A nanobody against a bacterial helix-turn-helix protein

The surface this nanobody covers on its target, a bacterial helix-turn-helix protein, takes in parts of several helices and their connecting loops. It offers histidine rings, acidic side chains and some exposed backbone. All structures and binding outcomes here come from computer prediction, and none is measured in the laboratory.

Target sequence: MTIPAHRIAFGERLRTLRRELGWSSQEAFAHHVGLDRTYISGLERGSRNPTLDVIVKLAHGLDVKPAELLSTIY

Starting nanobody: QVQLVESGGGLVQVGGSLRLSCVVSGSVFNVKSMGWYRQAPGKRREMVADIYSDGKIYYAGSVKGRFTISRDNAKKTSYLQMNNVKPEDTGVYYCRLTSKSRYWGQGTQVTVSS

Predicted starting complex, target first:
């Protein structure tokens, strides 16, 4: 059994946006949004299932709409 | 009412230096961080540097080693020292202050010429 495709897609999208928007390290971004670095790492690897509230928190930290984080999921 | 005013922008030659300042006016309590962001034409606004009340400082990979963020709490001012500037550093630089709310300055133009 493997990580669901939608979690992989979300994690890769999160990593791409984070780096594109200047947050070059997971630690810097985790500190910025008030989450644990290991949780951010788990999200980016697809090993965590974020709540809606977490998705909103991440999007606010990136100054993007939550939809942008979900854009690669169908 | 809180206002952030950036200054120090302008034209600078490749390899040169420039120092940006951001002065905070008004009463602000429980400041969590102050930061600098930039936006080049046709691109999204990106984080450049962020300094936190707990002493942590973070930089975008593209500026690390060349830019230095600092602050002077007595003057309620944040600084961005830009050294060894490159053409890709051209853009509008915005100061940000985060507390209960996020506050943005109006931006100051930095243009790097060859």
């Amino acid at each position: 059994m493997t990580i669901p495709a939608h979690r992989i897609a979300f994690g890769e999208r999160l990593r791409t946006l984070r780096r594109e928007l200047g947050w070059s390290s997971q630690e810097a971004f985790a500190h910025h949004v008030g989450l644990d670095r290991t949780y951010i790492s788990g999200l980016e690897r697809g090993s965590r299932n974020p709540t809606l509230d977490v998705i909103v928190k991440l999007a606010h930290g990136l100054d993007v709409k939550p939809a942008e984080l979900l854009s690669t999921i169908y | 009412q809180v206002q952030l005013v950036e200054s120090g922008g302008g034209l600078v030659q490749v390899g040169g230096s420039l120092r940006l300042s951001c002065v905070v006016s008004g009463s602000v309590f429980n400041v969590k961080s102050m930061g600098w962001y930039r936006q080049a034409p046709g691109k999204r606004r990106e984080m450049v540097a962020d300094i936190y009340s707990d002493g942590k400082i973070y930089y975008a990979g593209s500026v690390k080693g060349r830019f230095t963020i600092s602050r002077d709490n007595a003057k309620k001012t944040s600084y961005l020292q830009m050294n060894n500037v490159k053409p890709e550093d051209t853009g509008v630089y915005y100061c940000r202050l985060t507390s209960k709310s996020r506050y943005w300055g109006q931006g100051t133009q930095v243009t790097v010429s060859s």

Residues are numbered sequentially along each chain, without an antibody numbering scheme. At the start, the binder's framework lies against the target's L21 to S24, its CDR2 loop covers the target's E27, A28, H31 and H32, and its CDR3 loop reaches the target's H60 and D63. Each mutant is built on the best design so far, the current lead, and compared with it. All swaps are in the binder.

1. What happens when Y52T and K56S shorten two CDR2 side chains? Prediction: The mutant comes out behind. Y52 rests against the target's H31 and hydrogen-bonds to H32, while K56 also lies along H31. Neither replacement keeps a steady contact, probably for lack of reach. The binder's D54 also loses its hydrogen bond to H31, and its M47 comes off the target's G22.

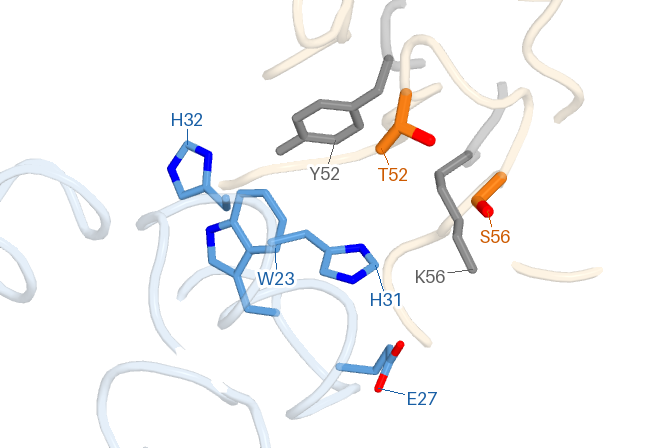
Y52T and K56S near target W23, E27, H31 and H32, with old side chains gray, new ones orange and target residues blue. In every panel, a dashed line is a polar contact in that particular model; the discussion ignores those that don't recur across predictions.

2. Does CDR2 benefit from the greasier pair D54L and Y58W? Prediction: It scores far below the current lead, with no reliable placement on the target. Leucine cannot make D54's hydrogen bond to the target's H31, and tryptophan may be too bulky where Y58 meets the target's E27, A28 and H31.

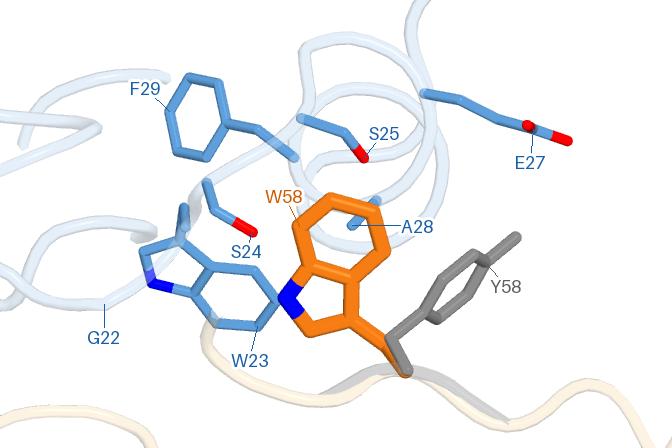
Y58W overlaid on the lead's pose, near target W23, E27 and A28.

3. How does K56S fare alongside Y59L, also in CDR2? Prediction: The mutant is predicted to bind worse. It docks differently, with S56 merely brushing the target's K65 where K56 lay on H31. L59 loses Y59's faint touch on the target's S24.

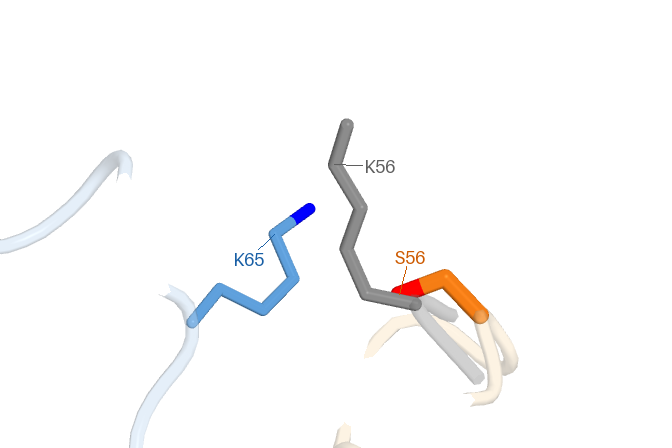
K56S near target K65, with the earlier binder overlaid.

4. What if K56D reverses a CDR2 charge while Y58S removes a ring? Prediction: The pair is computed to be strongly unfavorable. In a different pose, D56 forms a salt bridge with the target's K65, but S58 has no steady partner. The new bridge apparently cannot make up for leaving the face around the target's H31.

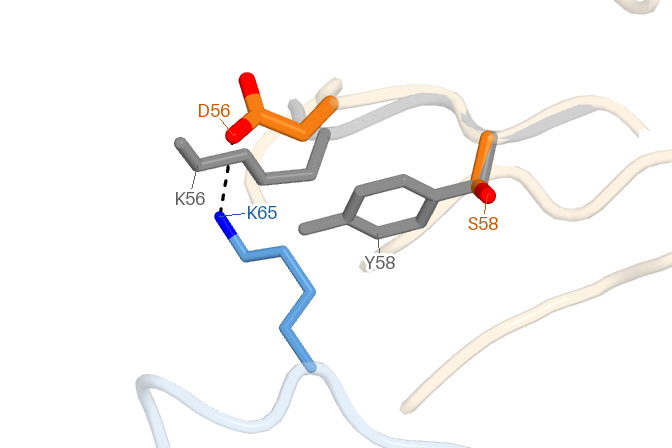
Y58S and K56D with target K65, the earlier binder overlaid.

5. Can CDR2 do without two charges, through D50L and K56Q? Prediction: This mutant falls far behind, and no trustworthy pose emerges. D50 only grazes the target's W23 and H32, so a bulkier leucine might crowd them. Glutamine may also be a poor substitute for K56 against the target's H31.

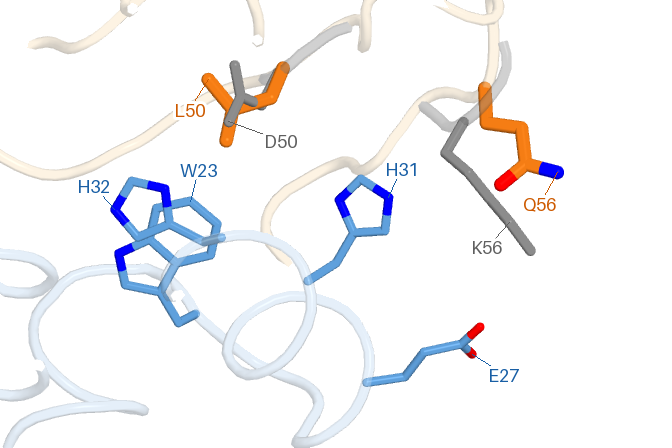
K56Q and D50L overlaid on the lead's pose, near target W23, H31 and H32.

6. What comes of Y58K in CDR2 with R102I in CDR3? Prediction: Predicted binding is much worse, and the docking is uncertain. Lysine lacks the flat ring that covers the target's A28 and H31. Isoleucine can supply neither R102's salt bridge to the target's D63 nor its hydrogen bond to the H60 backbone.

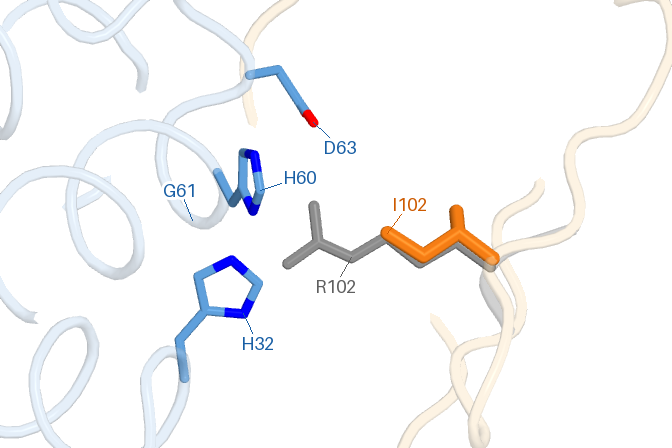
R102I overlaid on the lead's pose, near target H60 and D63.

7. How about Y58F in CDR2 with T98E in CDR3? Prediction: The mutant comes out ahead and becomes the current lead, carrying both swaps forward. F58 covers the target's E27, A28 and H31 as tyrosine does, so the hydroxyl seems dispensable. E98 just brushes the target's H60, whereas T98 has no steady contact. These small differences do not show which swap helps.

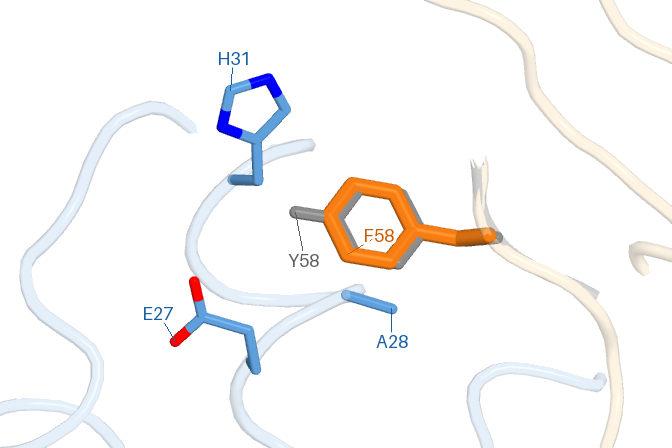
Y58F with target E27, A28 and H31.

8. What do D50A in CDR2 and R102K in CDR3 do together? Prediction: They are computed to be favorable, and both enter the current lead. A50 gives up aspartate's marginal contacts, while K102 keeps the bonds to the target's D63 and H60 backbone. The binder's R96 now also forms a salt bridge with D63, perhaps because the nearby negative charge at 50 no longer competes for it.

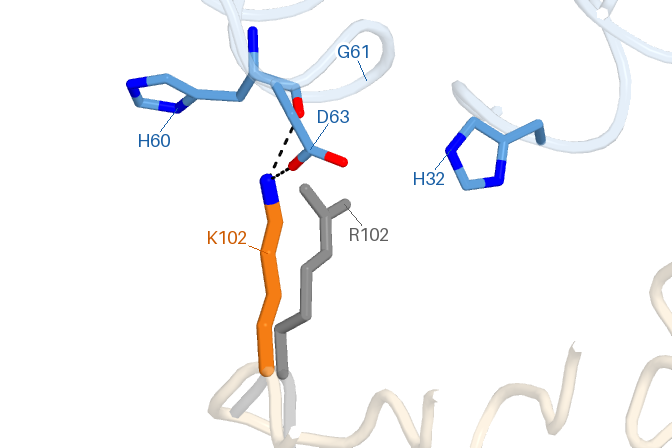
R102K near target H32, H60 and D63.

9. Where do F29S in CDR1 and R96K in CDR3 take the design? Prediction: This mutant scores above the current lead and replaces it, with both swaps kept. Binder position 29 has no steady target contact before or after. K96 preserves the salt bridge to the target's D63, and K102 gains packing and a further hydrogen bond with the target's H60. The slimmer lysine may let CDR3 settle closer, though F29S could contribute indirectly.

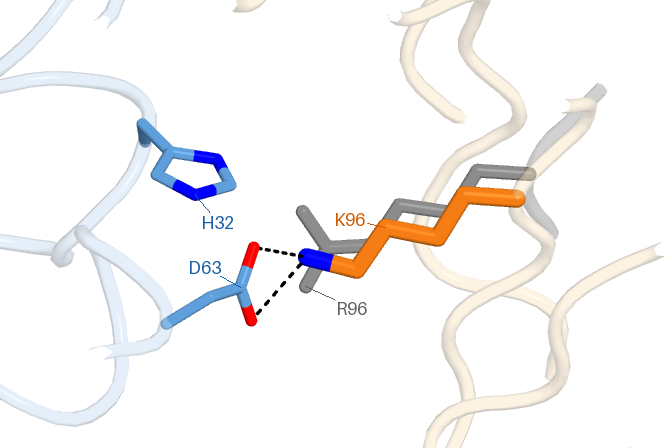
R96K with target H32 and D63.

10. Does CDR2 accept Y52V with the longer acid of D54E? Prediction: The result is far behind the current lead. V52 still touches the target's H31 and H32 but cannot hydrogen-bond to H32, and E54 loses aspartate's bond to H31. K102 also drops a hydrogen bond to the target's H60. Packing alone seems insufficient on these histidines.

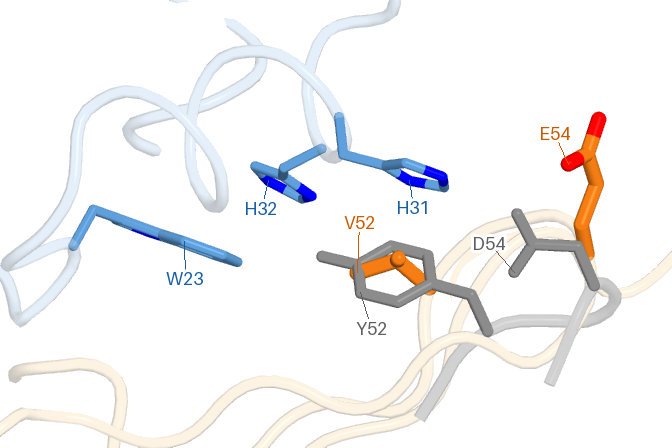
Y52V and D54E near target W23, H31 and H32.

11. What about Y52L in CDR2, with K96R restoring arginine in CDR3? Prediction: The mutant is predicted to bind much worse, and it cannot be placed with confidence. Arginine at 96 can pair with the target's D63, as mutant 8 shows. That puts more suspicion on leucine, which lacks Y52's ring and its hydrogen bond to the target's H32.

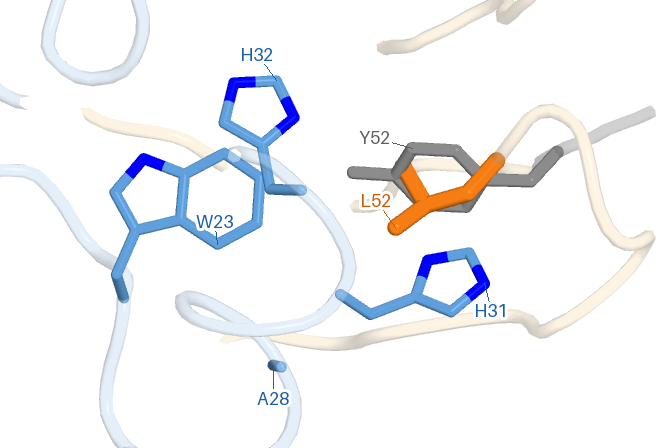
Y52L overlaid on the lead's pose, near target H31 and H32.

12. What follows when Y52N and F58I replace two CDR2 rings? Prediction: The design scores far below the current lead. The binder docks another way, with I58 against the target's L17 and E20, and N52 only skimming E20. The rings probably help hold CDR2 over the target's H31.

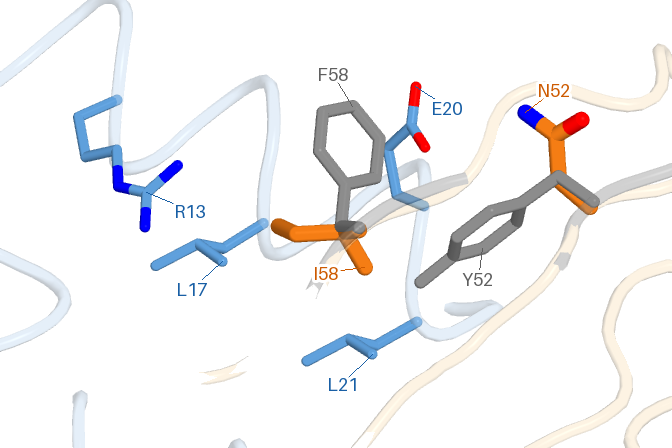
F58I and Y52N near target L17, E20 and L21, with the earlier binder overlaid.

13. How does Y52T do when E98W adds a ring to CDR3? Prediction: The combination is computed to be highly unfavorable and yields no dependable pose. Threonine is probably too short to replace Y52 on the target's histidines, as in mutant 1. Tryptophan adds bulk where E98 only grazes the target's H32 and H60.

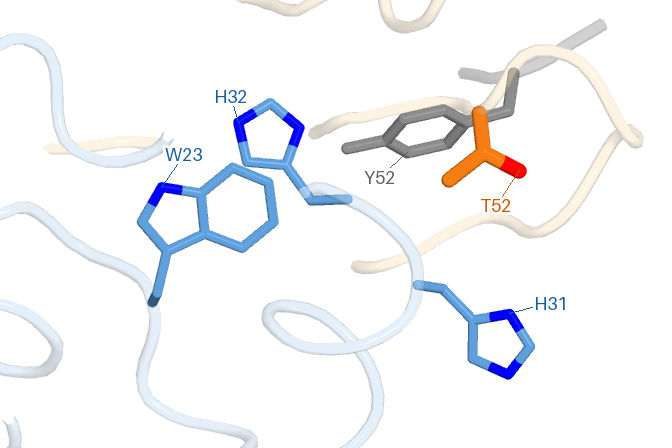
Y52T with target W23, H31 and H32.

14. What is the effect of Y52S in CDR2 with K102L in CDR3? Prediction: The mutant lands far behind, its position unresolved. Serine keeps a hydroxyl but lacks tyrosine's reach toward the target's H32. Leucine cannot reproduce K102's hydrogen bonds to the target's H60 or its salt bridge to D63.

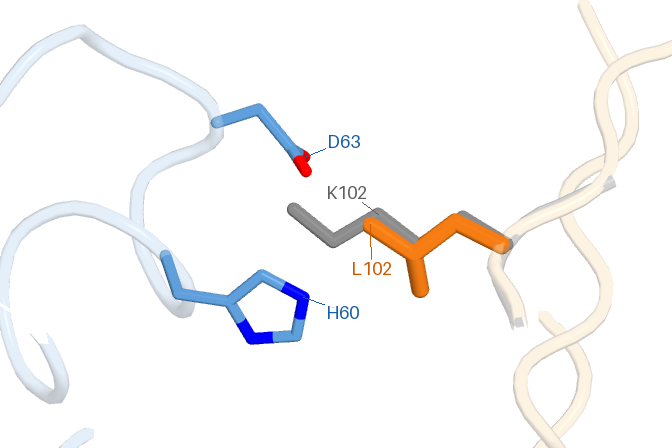
K102L overlaid on the lead's pose, near target H60 and D63.

15. Do Y52N and K102F suit those same two sites? Prediction: Binding is predicted to be much worse, again without a credible pose. Asparagine offers little surface for the target's H31 and H32. Phenylalanine could in principle stack on the target's H60, but it has no charge for D63.

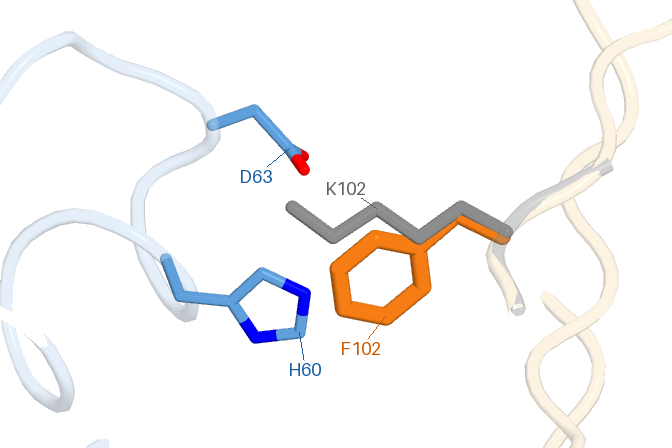
K102F overlaid on the lead's pose, near target H60 and D63.

16. What if K96R and E98K make CDR3 more positive? Prediction: This version scores far below the current lead. R96 keeps the salt bridge to the target's D63, but K98 finds no steady partner. The pose shifts and K102 loses its hydrogen bonds to the target's H60, possibly because closely spaced positive charges disturb the loop.

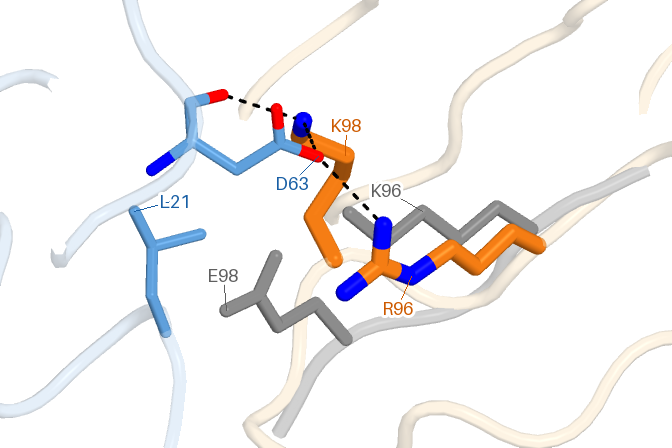
E98K and K96R with target L21 and D63, the earlier binder overlaid.

17. How does CDR3 respond to K96R with K102P? Prediction: The mutant comes out behind. Proline, uncharged and unable to donate a hydrogen bond, loses lysine's hold on the target's H60 and D63. R96 only skims the target's H32 and D63, so the latter is left without a salt bridge.

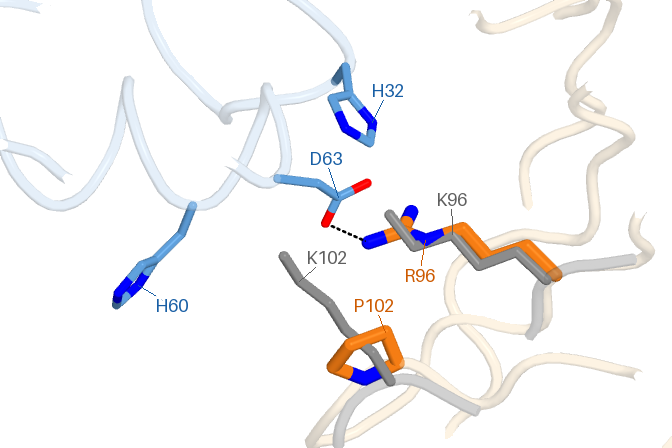
K102P and K96R near target H32, H60 and D63.

18. What happens when Y52F and F58Y move a hydroxyl between CDR2 rings? Prediction: The exchange is computed to be strongly unfavorable. Both rings still touch the target's H31, but F52 cannot hydrogen-bond to H32. The pose shifts: the binder's Y37 and M47 gain contacts around the target's G22 and S24, while its R44 leaves the target's L21 and E68. Since tyrosine at 58 supports the starting pose, the missing hydroxyl at 52 is the likelier cause.

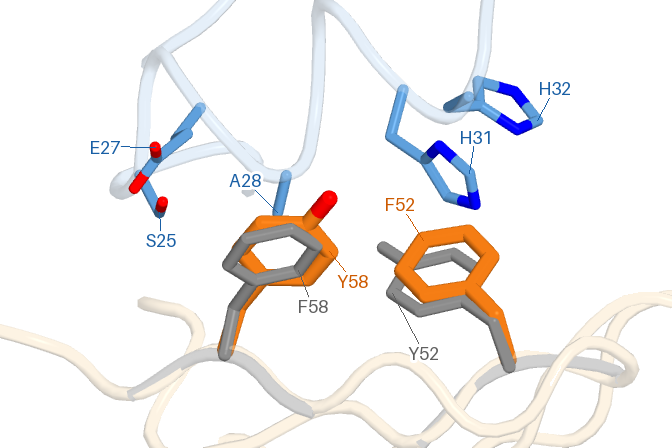
F58Y and Y52F near target E27, A28, H31 and H32, with the earlier binder overlaid.

The best design overall is mutant 9, carrying F29S, D50A, Y58F, R96K, T98E and R102K. It is predicted to bind far better than the starting nanobody, with a confidently modelled interface.

Final sequence: QVQLVESGGGLVQVGGSLRLSCVVSGSVSNVKSMGWYRQAPGKRREMVAAIYSDGKIFYAGSVKGRFTISRDNAKKTSYLQMNNVKPEDTGVYYCKLESKSKYWGQGTQVTVSS

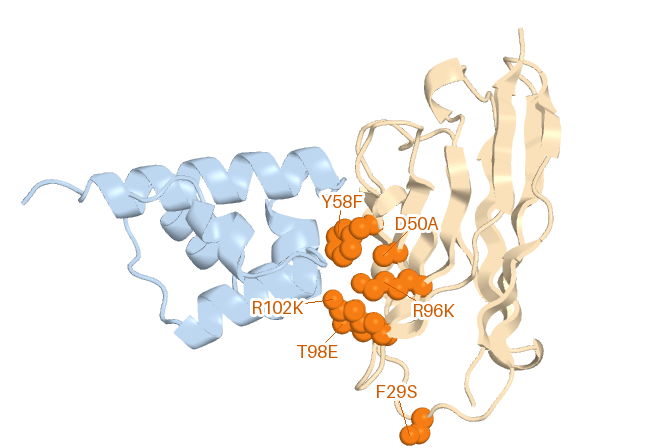
The final complex, with the target pale blue, the binder pale orange and side chains that differ from the start as orange spheres.

What does this target want from a binder? Because the swaps come in pairs, single-position preferences are inferences. Around the target's H31 and H32, the predictions favor a tyrosine at binder position 52 that both packs and hydrogen-bonds, a short acid at 54, lysine at 56 and a ring at 58, phenylalanine in the best design. At the target's H60 and D63, they favor positive side chains at binder positions 96 and 102, both lysine in the best design, accompanied by alanine at 50 and glutamate at 98.

The framework contacts are never swapped but complete the modelled interface. The binder's R44 pairs with the target's E68, its E46 and M47 lie on the target's L21 to W23, and its A60 and G61 meet the target's G22 and S24. The predictions argue against replacing Y52, even with phenylalanine, shortening K56, losing the ring at 58, or removing the positive charge at 102.